# Mutations in an antibody Fv modelled against a DUF4326 protein

The target was a DUF4326 domain-containing protein from Actinomycetes.

Target sequence: MMAKRIQMSRQHPWRADNPDAVRVDRNTKWGNPFRVGVNAFNRANAVDQFREMVMRPGRSFGGFREQVRTDLAGRDLACWCPLDQPRHADVLLEIANS

Starting Fv, numbered sequentially along each chain: VH: EVQLQESGAELMKPGASVKISCKATGYLFRVGFIEWIKQRPGHSLEWIGEIIQFNDEIYYNEKVKGKVTFTADASSNTAYMQLSSLTSEDSAVYYCARGLGTIAYWGQGTTLTVSS VL: DIELTQSPATLSVTPGDSVSLSCRASQSIGNYLHWYQQKSHESPRLLIKYTNKLLSGIPSRFSGSGSGTDFTLSINSVETEDFGVYFCQQIKHDDPTFGGGTKLDIK

A model of the two together, with the target as the first chain:
């Protein structure tokens, strides 16, 4: 099965339903450092900035991309935001499984 | 708004070491995404390297290996560049910049003069 | 390392003239080419990223074109505030490198 995003919830047992999922929210090393109202003007912009940062060609962030592949390949990725909206987790899935 | 504030001008003697600071304001503390650029008078810009505190990566231009050391202090949102064994060739303006694959935010520059 | 060769080294013009500045890469860099303006005693300012994407707040008289190894920054109707030095930068291969610059001077 292809790796996917999981929406975290305090009201539902998302962890029990997805025991192998890895958290990638802001409280983890995988979090998006671009925050709306601070250094991004909306959610799409925050995701675009994350993509530009971690997907840049050359050796910059090469270690990060390798760690993503090593640790996240084949894993479902959990974050808080609704599944129908863009998320930095989509960028992480792209790196991990390509 | 992102702002990068560098430390003041330095006048140094050959053989000394100097540490230039770059304090980031206007965004949440993630300073560890800083590039450093050198510009000698009348010359182009030269990329020195970058520190990516986000994931503990540091990259140096091969030509400055052994001369330059990058550090950062997340609690103060400040990145540092130390230059060692100074010579007149190190006299330049040193910029810090925030890297995104495009260098869009620059510090004001720190002028370093190395003279006997 | 990728060399970026800018020409001409100096360009003297009268306000109102239209100009083109050249940047040539020693090997293909796709569209990974940025343009900066640096005025006397100031930090560089990013004008255009990825060959032709104008940054917000930069006047529309600036434009960029090219691909691969040959790139152009165009200024349609130069204004007095445009005088300074222009640098190209590549970020495709190895470490980022900058061209030698083109100085845009008043005639």
């Amino acid at each position: 099965m292809m790796a996917k995003r999981i929406q975290m919830s305090r009201q539902h047992p998302w962890r029990a339903d997805n025991p192998d999922a890895v958290r990638v929210d802001r409280n983890t090393k995988w979090g998006n450092p671009f925050r709306v109202g601070v250094n991004a003007f909306n959610r799409a912009n925050a995701v675009d900035q994350f993509r530009e940062m971690v997907m840049r060609p050359g050796r910059s962030f090469g270690g990060f991309r390798e760690q993503v592949r090593t640790d996240l390949a084949g894993r479902d990725l959990a974050c808080w935001c609704p599944l129908d909206q863009p998320r930095h987790a989509d960028v992480l899935l792209e790196i991990a499984n390509s | 708004e992102v702002q990068l504030q560098e430390s003041g001008a330095e006048l140094m003697k050959p053989g000394a070491s100097v540490k230039i600071s770059c304090k980031a304001t206007g965004y949440l503390f993630r300073v560890g995404f800083i590039e450093w650029i050198k510009q000698r008078p009348g010359h182009s810009l030269e990329w020195i390297g970058e520190i990516i505190q986000f994931n503990d990566e540091i990259y140096y231009n091969e030509k400055v290996k052994g001369k330059v050391t990058f550090t950062a202090d997340a609690s103060s949102n400040t990145a540092y560049m130390q230059l060692s064994s100074l010579t007149s060739e190190d006299s330049a303006v040193y910029y810090c910049a925030r890297g995104l694959g495009t260098i869009a935010y620059w510090g004001q520059g720190t002028t370093l003069t190395v003279s006997s | 390392d990728i060399e970026l060769t800018q020409s001409p080294a100096t360009l003297s013009v009268t306000p109102g003239d239209s100009v083109s500045l050249s940047c040539r890469a020693s090997q293909s860099i796709g569209n990974y080419l940025h343009w900066y303006q640096q005025k006397s005693h100031e930090s560089p300012r990013l004008l255009i990223k990825y060959t032709n994407k104008l940054l917000s707040g930069i006047p529309s008289r600036f434009s960029g074109s090219g691909s691969g190894t040959d790139f152009t920054l165009s200024i349609n109707s130069v204004e007095t505030e445009d005088f300074g030095v222009y640098f190209c930068q590549q970020i495709k291969h190895d470490d980022p490198t900058f061209g030698g610059g083109t100085k845009l001077d008043i005639k």

All structures and changes in binding came from computation, not experiment.

## Step 1: heavy-chain Y59E

Heavy-chain Y59, in CDR-H2, lay against target R59 and hydrogen-bonded to its backbone. Its mutation to glutamate was predicted to be a large regression from the starting design, which remained the parent. The variant could not be placed reliably, leaving its contacts unknown, but a negative charge apparently could not substitute for the ring beside this arginine.

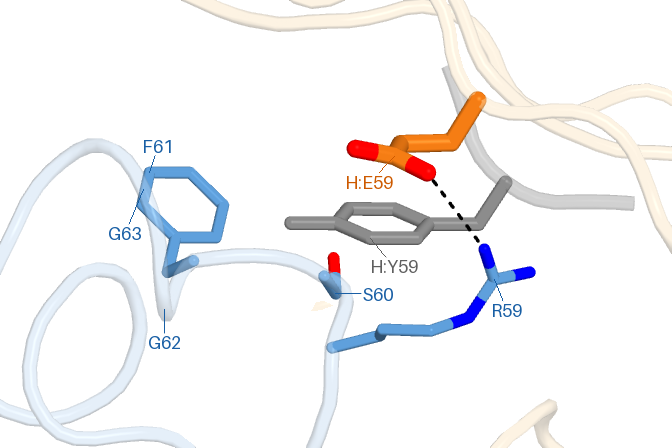
Heavy-chain Y59E, with the old side chain in gray, the new one in orange and target R59 to G63 in blue. Throughout, dashed lines are the polar contacts of just the one model drawn; the description keeps to bonds found in a majority of the models.

## Step 2: light-chain D95L

Light-chain D95, in CDR-L3, formed a salt bridge with target R59. With leucine there, the modelled complex stayed about as strong as before, and the parent was retained. Leucine found no lasting contact and the pose shifted, but neighbouring light-chain D94 took up a salt bridge with target R59, which may have compensated.

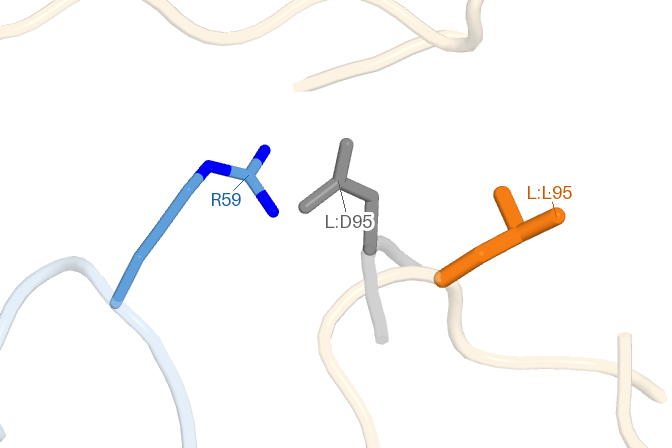
Light-chain D95L beside target R59.

## Step 3: heavy-chain G101S

Heavy-chain G101, in CDR-H3, only grazed target R56. The serine variant was predicted to bind more strongly than the parent and replaced it. Serine lightly touched target E52 and R56, while heavy-chain V31 gained contact with target P33 and heavy-chain Y27 lost target N39. A small polar side chain plausibly suited these charged neighbours, although such faint contacts explained little.

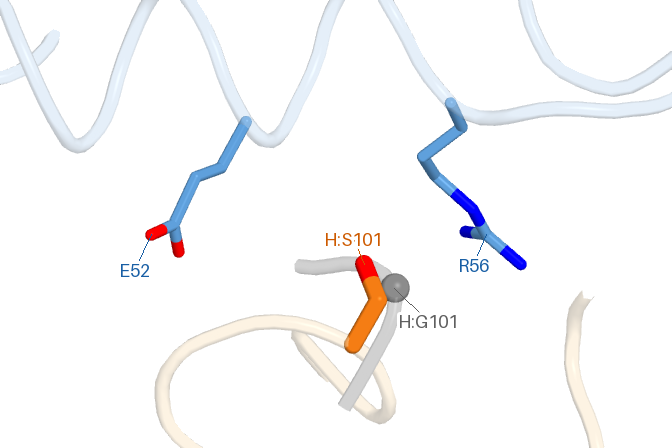
Heavy-chain G101S with target E52 and R56.

## Step 4: heavy-chain L100V

In the new parent, heavy-chain L100 of CDR-H3 had no consistent contact with the target. Introducing valine raised predicted binding, and the mutation was carried forward. Valine packed against target F34 and M53, and the backbone of heavy-chain S101 gained a hydrogen bond to target R56, although light-chain K49 lost its salt bridge with target E52. The shorter, β-branched side chain probably fitted this hydrophobic patch better.

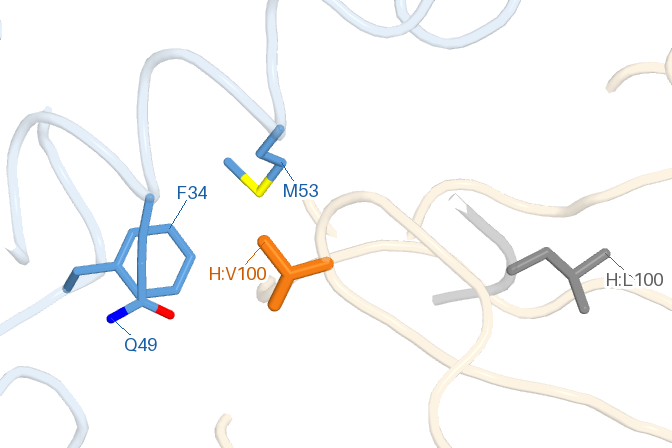
Heavy-chain L100V with target F34, Q49 and M53, the old binder superimposed on the new pose.

## Step 5: heavy-chain G32F

Heavy-chain G32, in CDR-H1, brushed target M53 and F61. According to the model, phenylalanine here greatly impaired recognition, and it was discarded. The ring made no stable contact, and the hydrogen bonds from heavy-chain Y59 to target G63 and heavy-chain S101 to target R56 disappeared. The added bulk may have disturbed the seating of the loop.

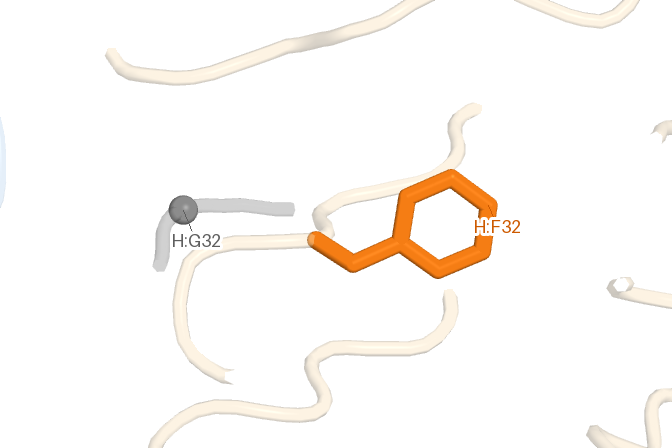
Heavy-chain G32F, the old binder superimposed on the new pose, with no target residue near enough to draw.

## Step 6: heavy-chain N55Y

Heavy-chain N55, in CDR-H2, made only marginal contact with target F64. Compared with the parent, the binder carrying tyrosine showed a gain in predicted affinity and became the parent. Tyrosine packed against target M53, F61 and F64, taking them over from heavy-chain F54, while heavy-chain E57 gained hydrogen bonds to the backbone of target F61 and G62. An aromatic ring probably covered this nonpolar cluster better than a small amide could.

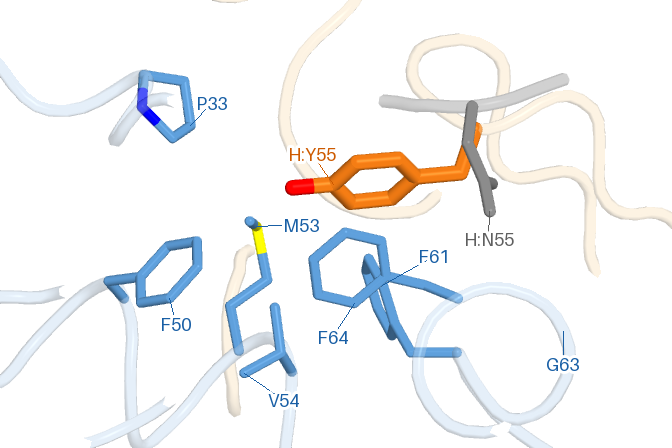
Heavy-chain N55Y among target residues including M53, F61 and F64.

## Step 7: heavy-chain Y55D

The same tyrosine, resting on target M53, F61 and F64, was next changed to aspartate. The computed result was a regression from the parent, so tyrosine stayed. Aspartate scarcely reached target G63 and F64, and heavy-chain F54 returned to the cluster. A short, charged side chain seemed poorly matched to this hydrophobic surface.

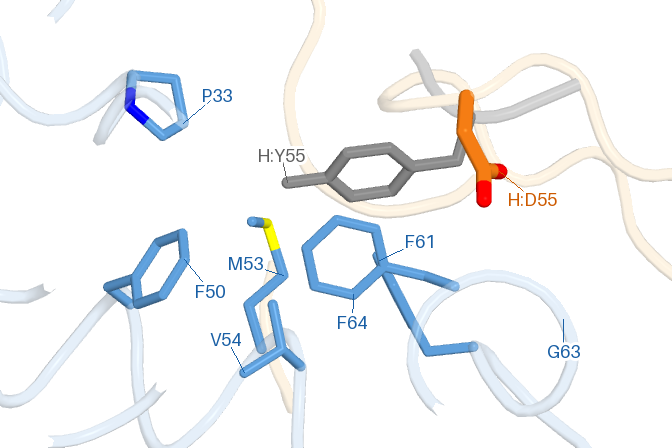
Heavy-chain Y55D among target residues including M53, F61, G63 and F64.

## Step 8: heavy-chain L28F

Heavy-chain L28, in CDR-H1, leaned on target N39. After mutation to phenylalanine, the predicted strength of the complex was about unchanged, and leucine was kept. The ring held no contact, and heavy-chain Y27 lost target V38, suggesting that this part of the interface contributed little.

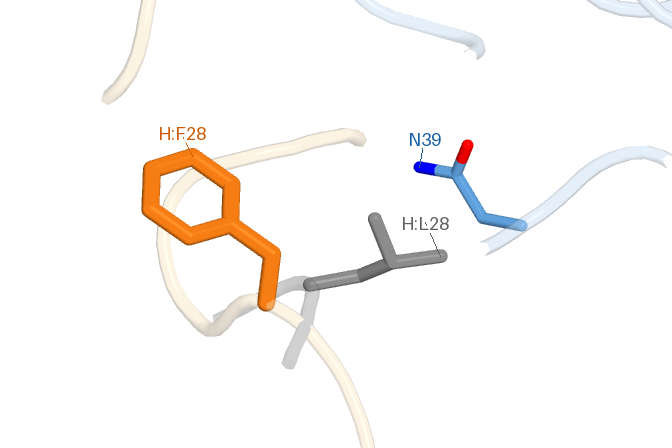
Heavy-chain L28F beside target N39.

## Step 9: heavy-chain G32R

Heavy-chain G32, still just within reach of target M53 and F61, was changed to arginine. The variant was predicted to bind far less strongly than the parent and was dropped. No dependable pose emerged, but the shared outcome of arginine and phenylalanine suggested a need for glycine's small size or backbone freedom.

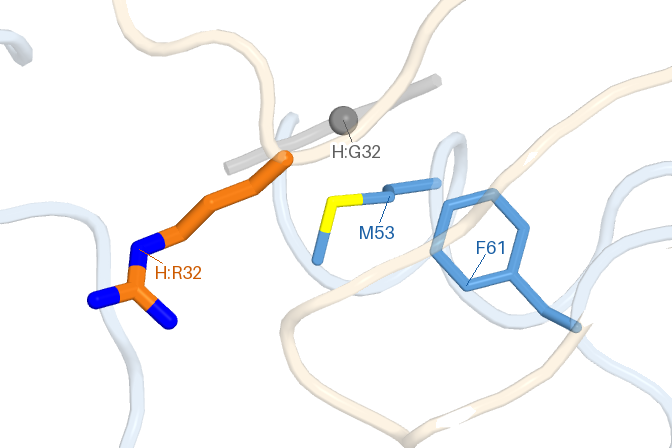
Heavy-chain G32R laid onto the parent's pose, with target M53 and F61.

## Step 10: heavy-chain V31K

Heavy-chain V31, in CDR-H1, sat against target P33 and F34. Introducing lysine sharply lowered predicted binding, so valine remained. Lysine only skimmed target P33, and heavy-chain Y55 lost target M53. New polar contacts with target E52 elsewhere apparently could not offset placing a charge at a nonpolar patch.

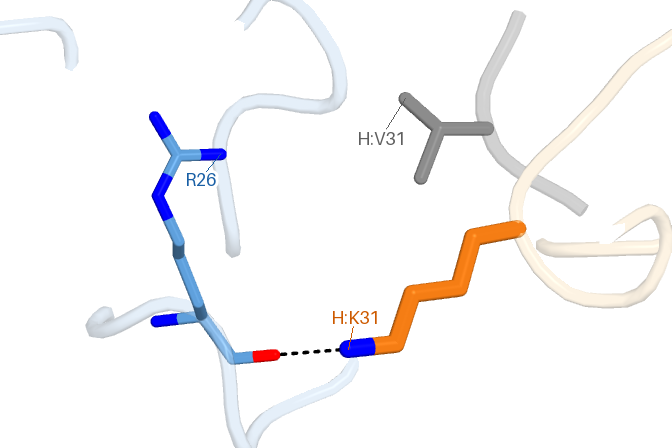
Heavy-chain V31K with target R26, the old binder superimposed on the new pose.

## Step 11: light-chain D95S

Light-chain D95, still paired with target R59, was changed to serine. In the model, this severely impaired recognition, and the parent stood. Serine made no persistent contact, the pose shifted, and heavy-chain contacts with target F34, N39 and F61 were lost. Unlike in step 2, light-chain D94 gained no replacement salt bridge, which might explain the contrast, though the parents also differed.

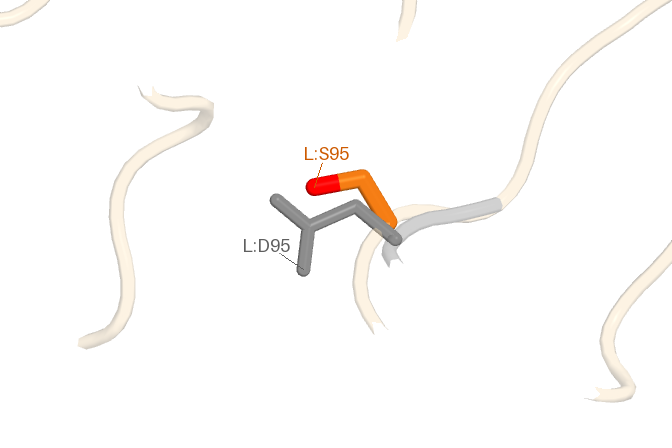
Light-chain D95S, the old binder superimposed on the new pose, with no target residue near enough to draw.

## Step 12: heavy-chain F33I

Heavy-chain F33, in CDR-H1, lay against target R56. Relative to the parent, the binder carrying isoleucine showed a large loss of predicted affinity and was not kept. Isoleucine contacted target F61 instead, and heavy-chain E57 lost its hydrogen bond to that residue's backbone. The ring may have offered the arginine a cation–π interaction that an aliphatic group could not.

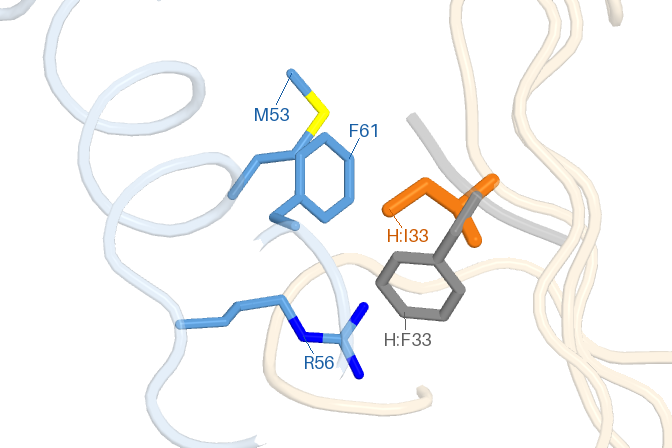
Heavy-chain F33I with target M53, R56 and F61, the old binder superimposed on the new pose.

## Step 13: heavy-chain Y27S

Heavy-chain Y27, in CDR-H1, covered target V38 and N39. Mutation to serine brought essentially no predicted change from the parent, which was retained. Serine kept neither contact, again suggesting that this stretch of target loop mattered little.

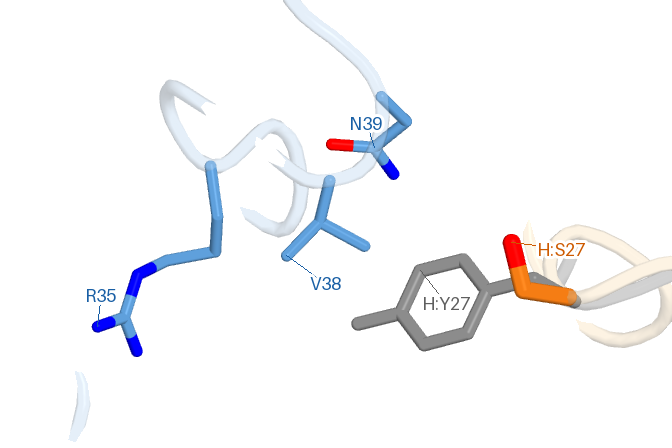
Heavy-chain Y27S with target R35, V38 and N39.

## Step 14: heavy-chain F33L

Heavy-chain F33, the ring against target R56, was changed to leucine. Owing to this mutation, the modelled complex weakened greatly, and phenylalanine stayed. Like isoleucine, leucine contacted target F61 instead, and heavy-chain S101 lost its backbone hydrogen bond to target R56. Hydrophobicity alone thus appeared insufficient here.

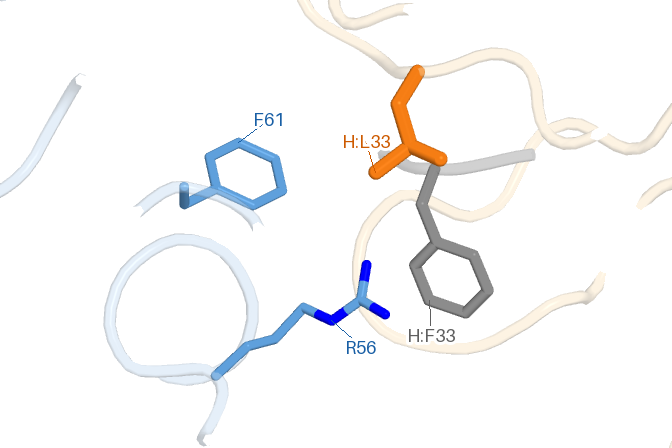
Heavy-chain F33L with target R56 and F61.

## Step 15: heavy-chain I52R

Heavy-chain I52, in CDR-H2, packed against target S60 and F61. The arginine variant was predicted to bind much more weakly than the parent and was set aside. Arginine hydrogen-bonded to target S60 and still touched F61, but the pose shifted and heavy-chain V31 lost target P33 and F34. Accommodating the long, charged side chain probably cost more than its hydrogen bonds returned.

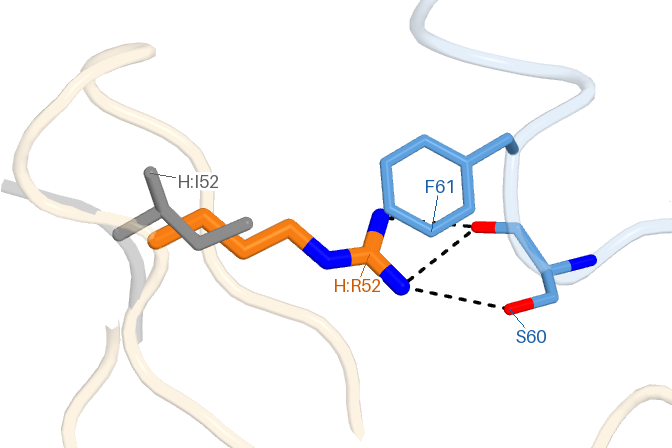
Heavy-chain I52R with target S60 and F61, the old binder superimposed on the new pose.

## Step 16: heavy-chain Y55I

Heavy-chain Y55 spanned target M53, F61 and F64. Introducing isoleucine lowered predicted binding by a wide margin, so tyrosine was kept. Isoleucine reached the target phenylalanines but not M53, the pose moved, and heavy-chain E35 lost its salt bridge with target R56. Tyrosine's reach and flat shape seemed to matter beyond its hydrophobicity.

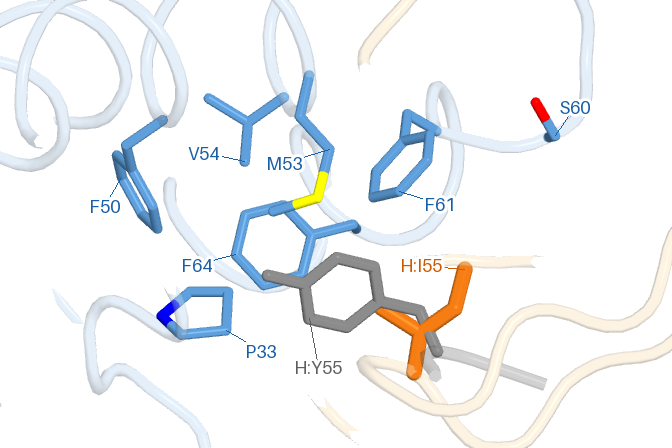
Heavy-chain Y55I among target residues including M53, F61 and F64.

## Heavy-chain N55Y/L100V/G101S

The best design carried heavy-chain N55Y/L100V/G101S. It was predicted to bind far better than the starting Fv, through a confidently modelled interface.

Final sequence: VH: EVQLQESGAELMKPGASVKISCKATGYLFRVGFIEWIKQRPGHSLEWIGEIIQFYDEIYYNEKVKGKVTFTADASSNTAYMQLSSLTSEDSAVYYCARGVSTIAYWGQGTTLTVSS VL: DIELTQSPATLSVTPGDSVSLSCRASQSIGNYLHWYQQKSHESPRLLIKYTNKLLSGIPSRFSGSGSGTDFTLSINSVETEDFGVYFCQQIKHDDPTFGGGTKLDIK

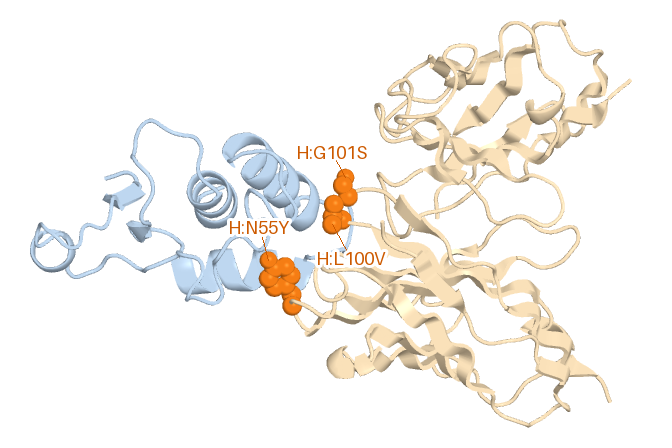
The final complex, with the target in pale blue, the binder in pale orange and heavy-chain N55Y/L100V/G101S as orange spheres.

The predictions favoured well-fitted cover for the target's hydrophobic residues: heavy-chain Y55 over target M53, F61 and F64, compact heavy-chain V31 and V100 around target P33, F34 and M53, and heavy-chain I52 against target F61.

They also favoured partners for the target's arginines. Target R56 was best served by an aromatic ring at heavy-chain 33, with a small polar serine at 101, and target R59 by heavy-chain Y59 and a carboxylate at or beside light-chain 95. Heavy-chain E35 and E50 formed salt bridges with target R56, and heavy-chain E57 hydrogen-bonded to the target backbone from F61 to F64, though no mutation tested these glutamates.

Heavy-chain 27 and 28 tolerated the mutations tried. The predictions disfavoured bulk at heavy-chain 32, positive charge at heavy-chain 31 or 52, removal of the ring at heavy-chain 33, 55 or 59, and leaving target R59 without an acidic partner.